# Tuning an antibody against a KOW domain-containing protein

The target is a bacterial KOW domain-containing protein.

Target sequence: MFKPGALIKMTKGYRGIKGVVVERTESHFELYILKLDNGLNLIAGPSAFIPLKKEGLQKVHSGINRRKSNGCSG

Starting antibody Fv, numbered sequentially along each chain: VH: EVQLQQSGAELVRAGSSVKMSCKASGYTLISIAMNWVKQRPGQGLEWIGYIILHDGETKYNEKFKGKTTLTVDKSSSTAYMQLRSLTSEDSAVYFCARLGFGIRFGDNNYWGQGTTLTVSS VL: DIQMTQTTSSLSASLGDRVTISCRASQDISNRLNWYQQKPDGTVKLLIYYASRLKSGVPSRFSGSGSGTDYSLTISNLEQEDIATYFCQQYYSAPITFGGGTKLEIK

Predicted starting complex, target first:
Amino acid sequence: MFKPGALIKMTKGYRGIKGVVVERTESHFELYILKLDNGLNLIAGPSAFIPLKKEGLQKVHSGINRRKSNGCSG
Amino acid sequence: EVQLQQSGAELVRAGSSVKMSCKASGYTLISIAMNWVKQRPGQGLEWIGYIILHDGETKYNEKFKGKTTLTVDKSSSTAYMQLRSLTSEDSAVYFCARLGFGIRFGDNNYWGQGTTLTVSS
Amino acid sequence: DIQMTQTTSSLSASLGDRVTISCRASQDISNRLNWYQQKPDGTVKLLIYYASRLKSGVPSRFSGSGSGTDYSLTISNLEQEDIATYFCQQYYSAPITFGGGTKLEIK
């Protein structure tokens, strides 16, 4: 499950283009509205993109064990 | 303005298959999920499923999984629905529709004119 | 599956009337509800989304209300062009489901 502000890269449709999750649709369908770096807005399911880790997430690099950080630092 | 143009009426024999189309035209800033809806005469509406036009991903109503196949031709902005093993219960009007979800894009909701399918025995 | 119930299947009213069409969900759908108008020629159009938001271009005499399991569509100052069947639709969970419709006639 992705939170608003999550950074992503497309793997289907617009492969390789990066973007951000704007919101999940107001339903239990797992569909997201994405804003891509090329300016497009689109609806996509989670199979069409992958998460990008936020740079500067120091807890992982400092050896801190993984938290319950699902959807992490939105 | 978005317009959804569906293919014409079909008269087909029971046991055969049919493929109908829905072409999206007009300007849009957002790629859409194209939904399909069945309406039998004098009855309510049944959601069949959707297909996402830019990547072909689908979600089906379980009731229709063995009956239907949704496909897309992204280059022509055309969605297709194939119905197999036709029976008289498949006689209906079939709509394609953009069913916007949520507050931000919920206003973005448009329906095709419907395709009438008549299945003869 | 979430069942959507419109207990009134047919409704007669006069021009200028205020009519209210009800829709009940079998569980809380948290305002994930749309209202549609289907004209006699079969044309379907959205009227209301997210329970109470008016679609662009729809006359303000249409309004939606409700929450949880109970929702309503109100048509004020009824006009001849409002002869249609009205459906509610939930999108809270798959499968998407519709109410059975309420046919509005002018007497």

Every structure here is a computed model, and every binding outcome is a prediction rather than a measurement.

## Design 1: Heavy Ile103 to Ala, light Ala94 to Pro

Mutating heavy Ile103 to Ala and light Ala94 to Pro appears to improve predicted binding over the starting antibody. In CDR-H3, Ile103 only grazes target Glu26, and alanine makes no lasting contact. In CDR-L3, proline keeps the old alanine's contact with target Phe29 and adds target His28.

Nearby contacts rearrange too: heavy Ile30 and Ile32 reach target Ile33 and Ile43, respectively, while heavy Lys59 leaves target Phe29. Either mutation could be responsible for the improvement. Both carry forward into the template, the best design so far.

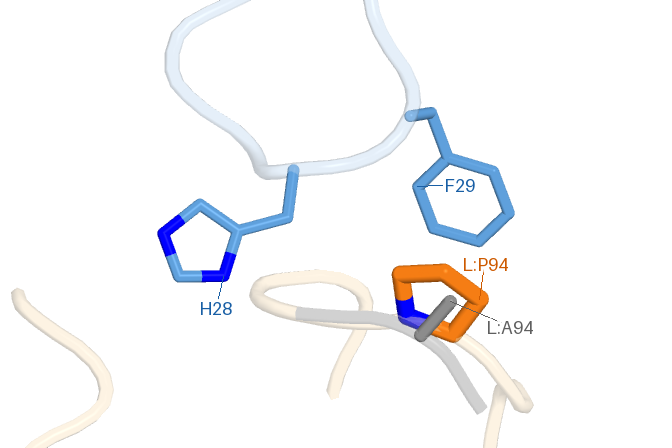
Light Ala94 to Pro beside target His28 and Phe29, with the old side chain gray, the new one orange and target residues blue. Dashes in these pictures mark polar contacts in a single prediction; the text goes by what most predictions agree on, which may be fewer bonds.

## Design 2: Heavy Ile32 to Val, light Ser93 to Ala

With heavy Ile32 to Val and light Ser93 to Ala included, the binder is predicted to track the template closely. The shorter valine in CDR-H1 still rests against target Ile43, and the alanine in CDR-L3 still meets target His28. Neither isoleucine's extra carbon nor serine's hydroxyl seems necessary. The template stays as it is.

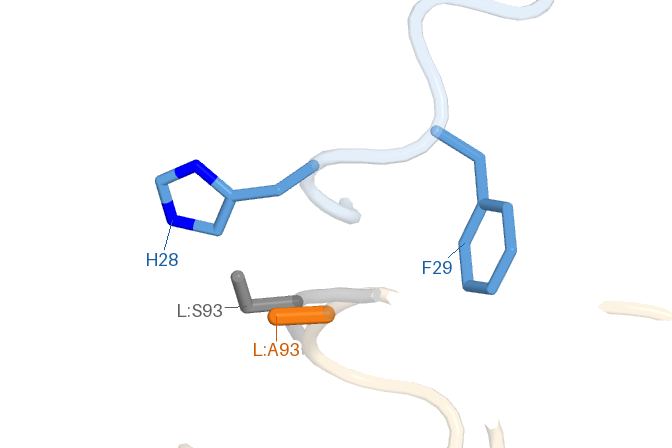
Light Ser93 to Ala, with target His28 and Phe29.

## Design 3: Heavy Phe105 to Tyr

As for heavy Phe105 to Tyr, the modeled binder holds the target much as the template does. Either ring at this CDR-H3 position lies against target Ile33, and the added hydroxyl finds no new partner on the target. The mutation is not kept.

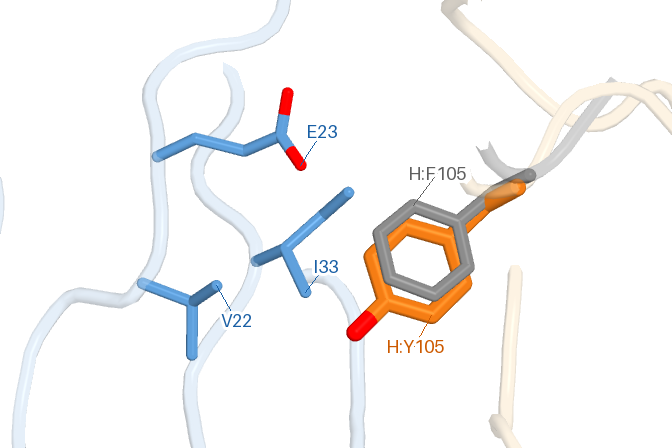
Heavy Phe105 to Tyr, with target Val22, Glu23 and Ile33.

## Design 4: Heavy Leu29 to Phe, light Tyr91 to Glu

Swapping heavy Leu29 to Phe and light Tyr91 to Glu is expected to leave an about equally good binder. Heavy position 29, in CDR-H1, hydrogen bonds to target Asn41 through its backbone, which phenylalanine can do just as well. Light position 91, in CDR-L3, only brushes target Ser27 and Phe29 with either side chain, which may be why it tolerates a charge. Neither mutation carries forward.

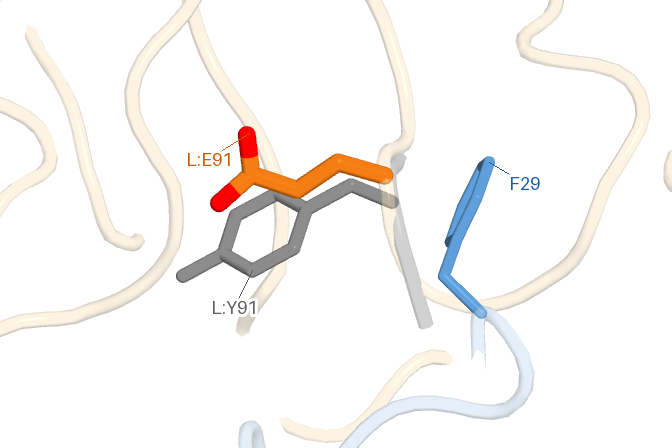
Light Tyr91 to Glu near target Phe29.

## Design 5: Light Pro94 to Phe

Per the model, binding after light Pro94 to Phe drops far below that of the template. Proline sits against target His28 and Phe29, but the mutant cannot be placed reliably on the target, so its contacts are unknown. Since both alanine and proline fit here, a reasonable inference is that the bulky ring crowds those two target residues. The template keeps proline.

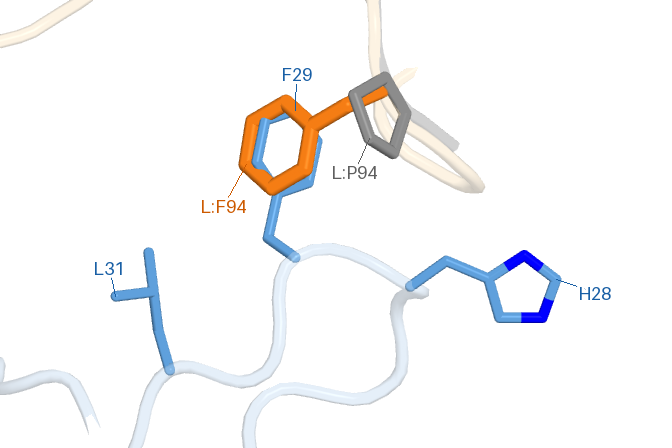
Light Pro94 to Phe, with the variant laid onto the earlier design's pose beside target His28, Phe29 and Leu31.

## Design 6: Heavy His54 to Asn, heavy Arg104 to Pro

Changing heavy His54 to Asn and heavy Arg104 to Pro appears to impair predicted binding. In CDR-H2, His54 nestles against target Tyr14 and Leu42 and hydrogen bonds to the backbone of target Ile43. Asparagine touches target Gly13 and Tyr14, giving up both Leu42 and the hydrogen bond. In CDR-H3, proline contacts target Glu23 and Ile33 but cannot replace arginine's salt bridge to Glu23.

The antibody also shifts on the target, and CDR-H1 loses some packing and a backbone hydrogen bond. The blame cannot be divided between the mutations, and both are dropped.

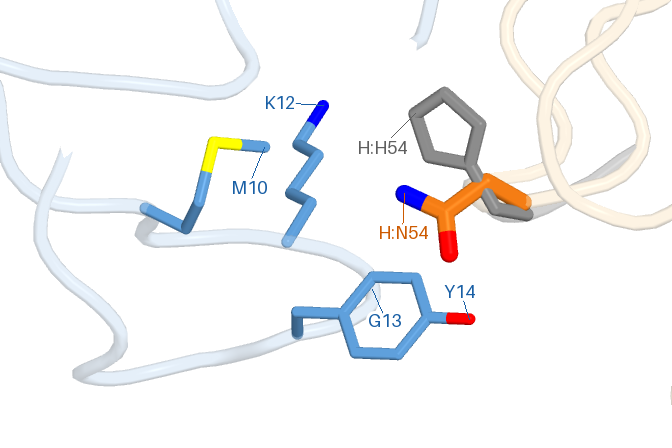
Heavy His54 to Asn, with the old binder laid onto the new pose near target Met10, Lys12, Gly13 and Tyr14.

## Design 7: Heavy Leu29 to Val, light Tyr91 to Lys

When it carries heavy Leu29 to Val and light Tyr91 to Lys, the binder is expected to stay roughly level with the template. Valine preserves the backbone hydrogen bond to target Asn41, and lysine leans on target Phe29, which tyrosine only skims. Heavy Ile30 gains contact with target Ile43, while heavy Trp47 loses target Phe29.

Light position 91 has now accepted either charge, suggesting that electrostatics matter little there. The template is unchanged.

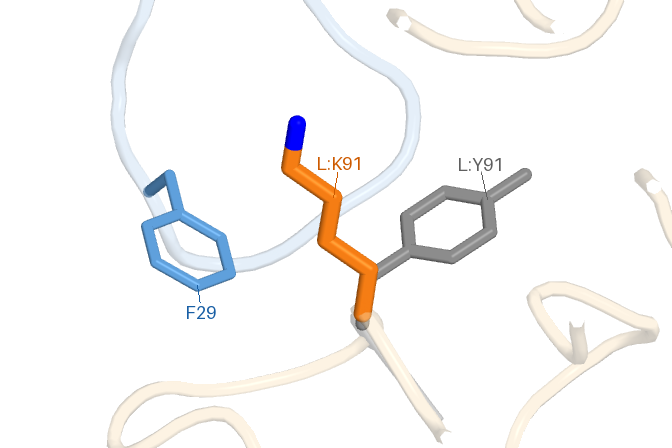
Light Tyr91 to Lys beside target Phe29.

## Design 8: Heavy His54 to Asn, heavy Glu57 to Leu

In the case of heavy His54 to Asn with heavy Glu57 to Leu, the prediction is much looser binding. In the template, His54 engages target Tyr14, Leu42 and Ile43, while its CDR-H2 neighbor Glu57 forms a salt bridge with target Lys12. The mutant gives no dependable complex to inspect. Leucine cannot form that salt bridge, so the loop plausibly loses two anchors together, though their separate costs are unknown. Neither mutation is kept.

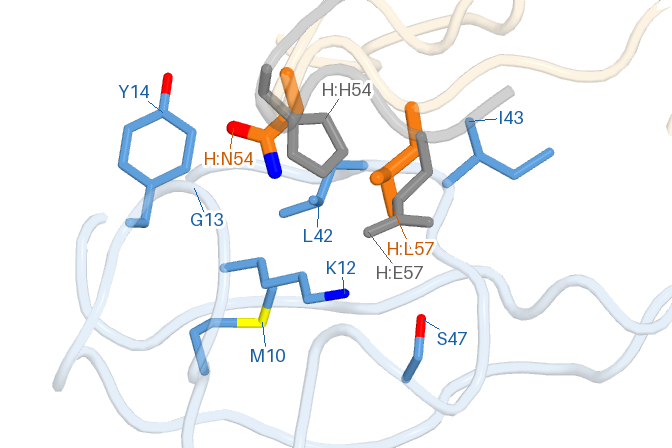
Heavy His54 to Asn and Glu57 to Leu, with target residues including Lys12, Tyr14, Leu42, Ile43 and Ser47.

## Design 9: Heavy His54 to Leu

Swapping heavy His54 to Leu leaves a far weaker predicted binder. The model finds no convincing way to seat it on the target, and this time a single mutation is responsible. Leucine is hydrophobic enough for target Tyr14 and Leu42, but it lacks histidine's flat ring, and its side chain cannot hydrogen bond to the backbone of target Ile43. The site probably needs that combination of shape and polarity. Histidine stays.

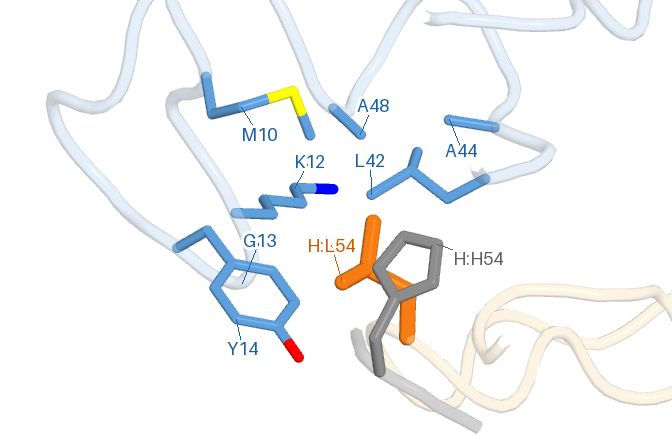
Heavy His54 to Leu, with target residues including Lys12, Gly13, Tyr14 and Leu42.

## Design 10: Heavy Ser31 to Ile, light Ser93 to Tyr

Modeled binding moves upward after heavy Ser31 to Ile and light Ser93 to Tyr. Heavy position 31, in CDR-H1, pairs its backbone with those of target Asn41 and Ile43, much as neighboring strands do. Isoleucine keeps that pairing and the contact with target Leu42, and also reaches target Tyr14 and Leu40. Light Tyr93, like serine, lies against target His28. Elsewhere, heavy Lys59 regains target Phe29 and light Tyr92 picks up target Ser27.

The larger side chains may bury more surface, but neither can take sole credit. Both join the template.

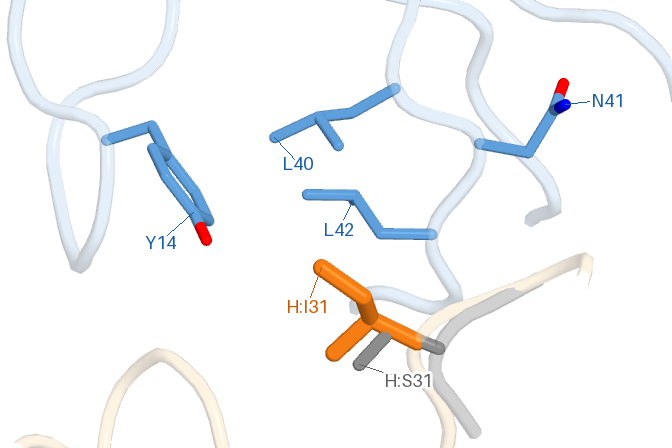
Heavy Ser31 to Ile, with target Tyr14, Leu40, Asn41 and Leu42.

## Design 11: Heavy Ala33 to Pro

Heavy Ala33 to Pro appears to improve computed binding over the new template. Alanine at this CDR-H1 position has no consistent contact with the target, whereas proline presses against target Ile43. Heavy Phe101 also gains target Ser27. Some packing disappears: that of heavy Ile31 with target Tyr14 and Leu40, and of heavy Glu57 with target Lys12.

Proline's nonpolar ring suits an isoleucine partner, and its restricted backbone may steady the loop along the target strand. The mutation carries forward.

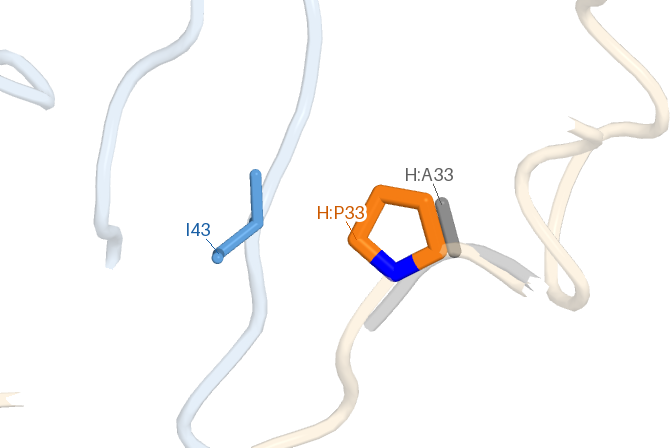
Heavy Ala33 to Pro beside target Ile43.

## Design 12: Heavy Ile31 to Ser, heavy His54 to Gly

As long as heavy Ile31 to Ser and heavy His54 to Gly are included, the binder is predicted to underperform the template. Serine retains the backbone pairing with target Asn41 and Ile43 and still touches Leu42. Glycine gives up histidine's packing and hydrogen bond for a faint contact with target Gly13.

The contacts point to the missing histidine, although restoring serine also undoes part of design 10 and may contribute. The template keeps Ile31 and His54.

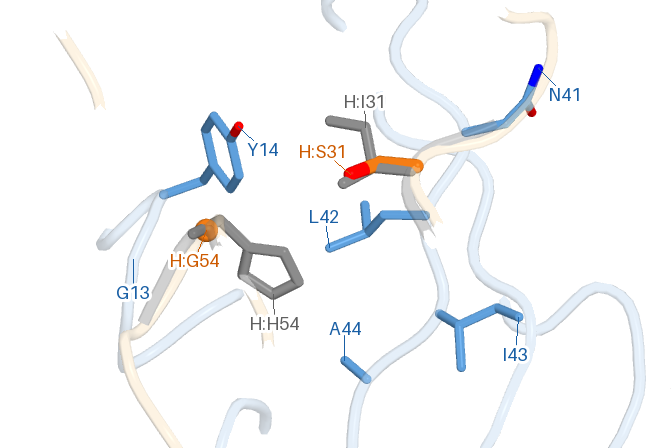
Heavy Ile31 to Ser and His54 to Gly, with target Gly13, Tyr14 and Asn41 through Ala44.

## Design 13: Heavy Phe105 to Met

With heavy Phe105 to Met, the antibody is computed to bind about as tightly as the template. The flexible methionine keeps contact with target Ile33 and extends to target Ile43, while the backbone of heavy Ala103 gains a hydrogen bond to target Glu26. The contacts do not explain why these additions bring no benefit. Phenylalanine stays.

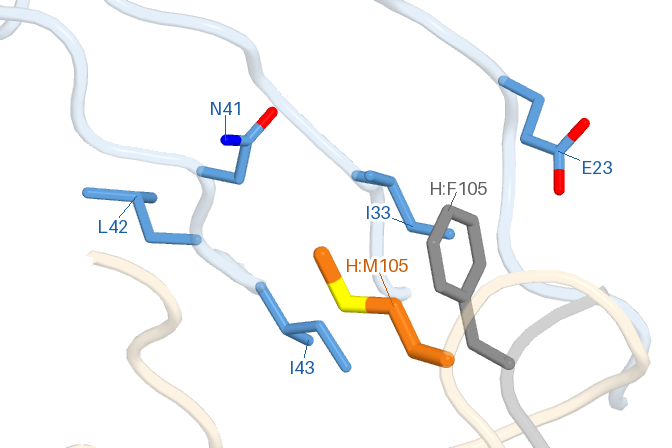
Heavy Phe105 to Met, with target residues including Glu23, Ile33 and Ile43.

## Design 14: Heavy Leu29 to Phe, light Pro94 to Ala

Swapping heavy Leu29 to Phe and light Pro94 to Ala is predicted to leave a binder about as good as the template. Heavy Phe29 loses a hydrogen bond to the backbone of target Asn41 but keeps another to that residue. Light Ala94 holds on to target Phe29 and lets go of His28, while heavy His54 gains target Gly13.

Proline thus seems dispensable in this background, a reason not to assume it drives the gain in design 1. Neither mutation is adopted.

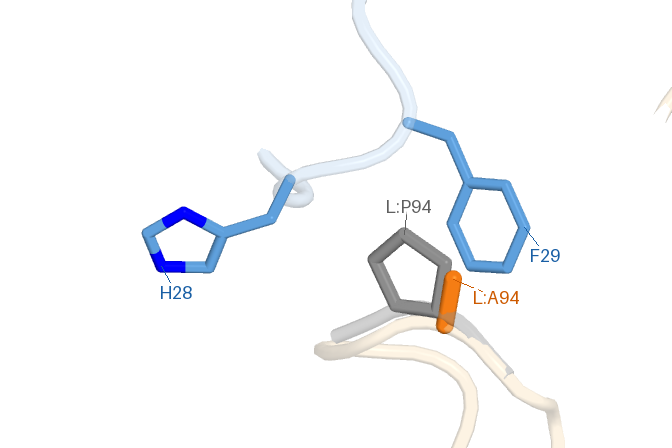
Light Pro94 to Ala, with target His28 and Phe29.

## Design 15: Heavy Tyr50 to Leu, heavy Phe101 to Ala

According to the model, heavy Tyr50 to Leu and heavy Phe101 to Ala move binding downward. Tyr50 in CDR-H2 and Phe101 in CDR-H3 both cover target Phe29 and Leu31, and Phe101 also meets target Thr25 and Ser27. Leucine makes no stable contact, and alanine touches target Ile43 instead. Light Tyr92 and Ile96 lose target Ser27 and Phe29, respectively.

New contacts elsewhere, such as heavy Arg104 with target Val22, apparently do not compensate. This hydrophobic patch seems to need at least one of the rings, and the template retains both.

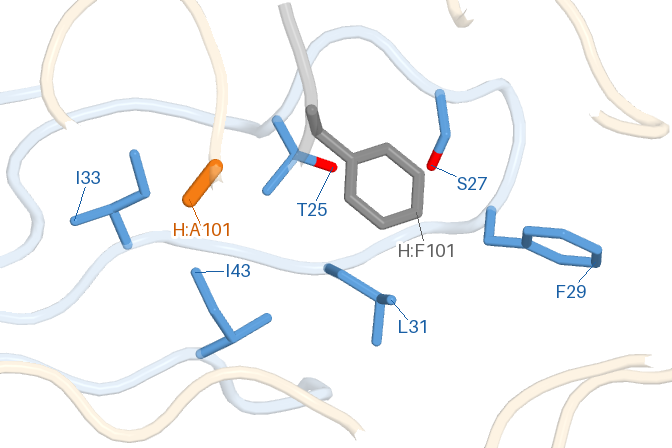
Heavy Phe101 to Ala, with target Thr25, Ser27, Phe29, Leu31, Ile33 and Ile43.

## The final design

The best overall is design 11, which combines heavy Ser31 to Ile, Ala33 to Pro and Ile103 to Ala with light Ser93 to Tyr and Ala94 to Pro. It is predicted to bind far better than the starting antibody, with moderate confidence in the modeled interface.

Final sequence: VH: EVQLQQSGAELVRAGSSVKMSCKASGYTLIIIPMNWVKQRPGQGLEWIGYIILHDGETKYNEKFKGKTTLTVDKSSSTAYMQLRSLTSEDSAVYFCARLGFGARFGDNNYWGQGTTLTVSS VL: DIQMTQTTSSLSASLGDRVTISCRASQDISNRLNWYQQKPDGTVKLLIYYASRLKSGVPSRFSGSGSGTDYSLTISNLEQEDIATYFCQQYYYPPITFGGGTKLEIK

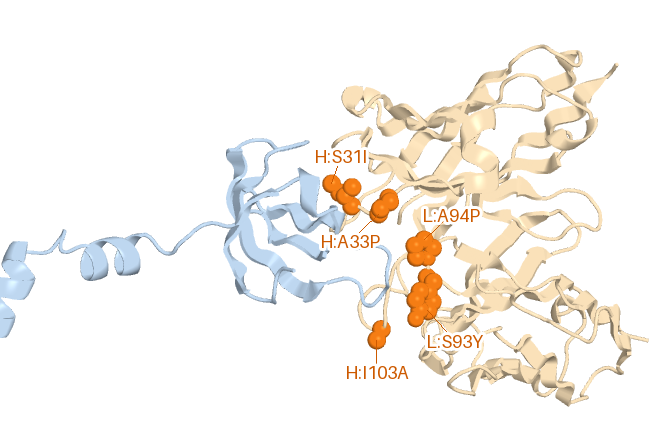
The whole final complex, with the target pale blue, the binder pale orange and side chains that differ from the start as orange spheres.

## What this target wants from a binder

Along the target strand from Asn41 to Ile43, the predictions favor backbone pairing with CDR-H1, supported by nonpolar side chains. Heavy Pro33 helps on its own, while heavy Ile31 is favored together with light Tyr93. Beside that strand, they strongly favor histidine at heavy position 54, where it both packs and hydrogen bonds. Every design that replaces it fares worse.

Around target His28, Phe29 and Leu31, the predictions favor aromatic cover from heavy Tyr50 and Phe101, plus a compact proline or alanine at light position 94. The best model also keeps salt bridges from heavy Glu57 to target Lys12, heavy Arg104 to target Glu23 and light Arg32 to target Glu26, though none is tested alone.

There is more freedom at heavy positions 29, 32 and 105, which accept the related hydrophobic or aromatic residues tried, and at light position 91, which accepts either charge. The changes the predictions warn against are replacing heavy His54, putting a bulky ring at light position 94, and removing the rings of heavy Tyr50 and Phe101 together.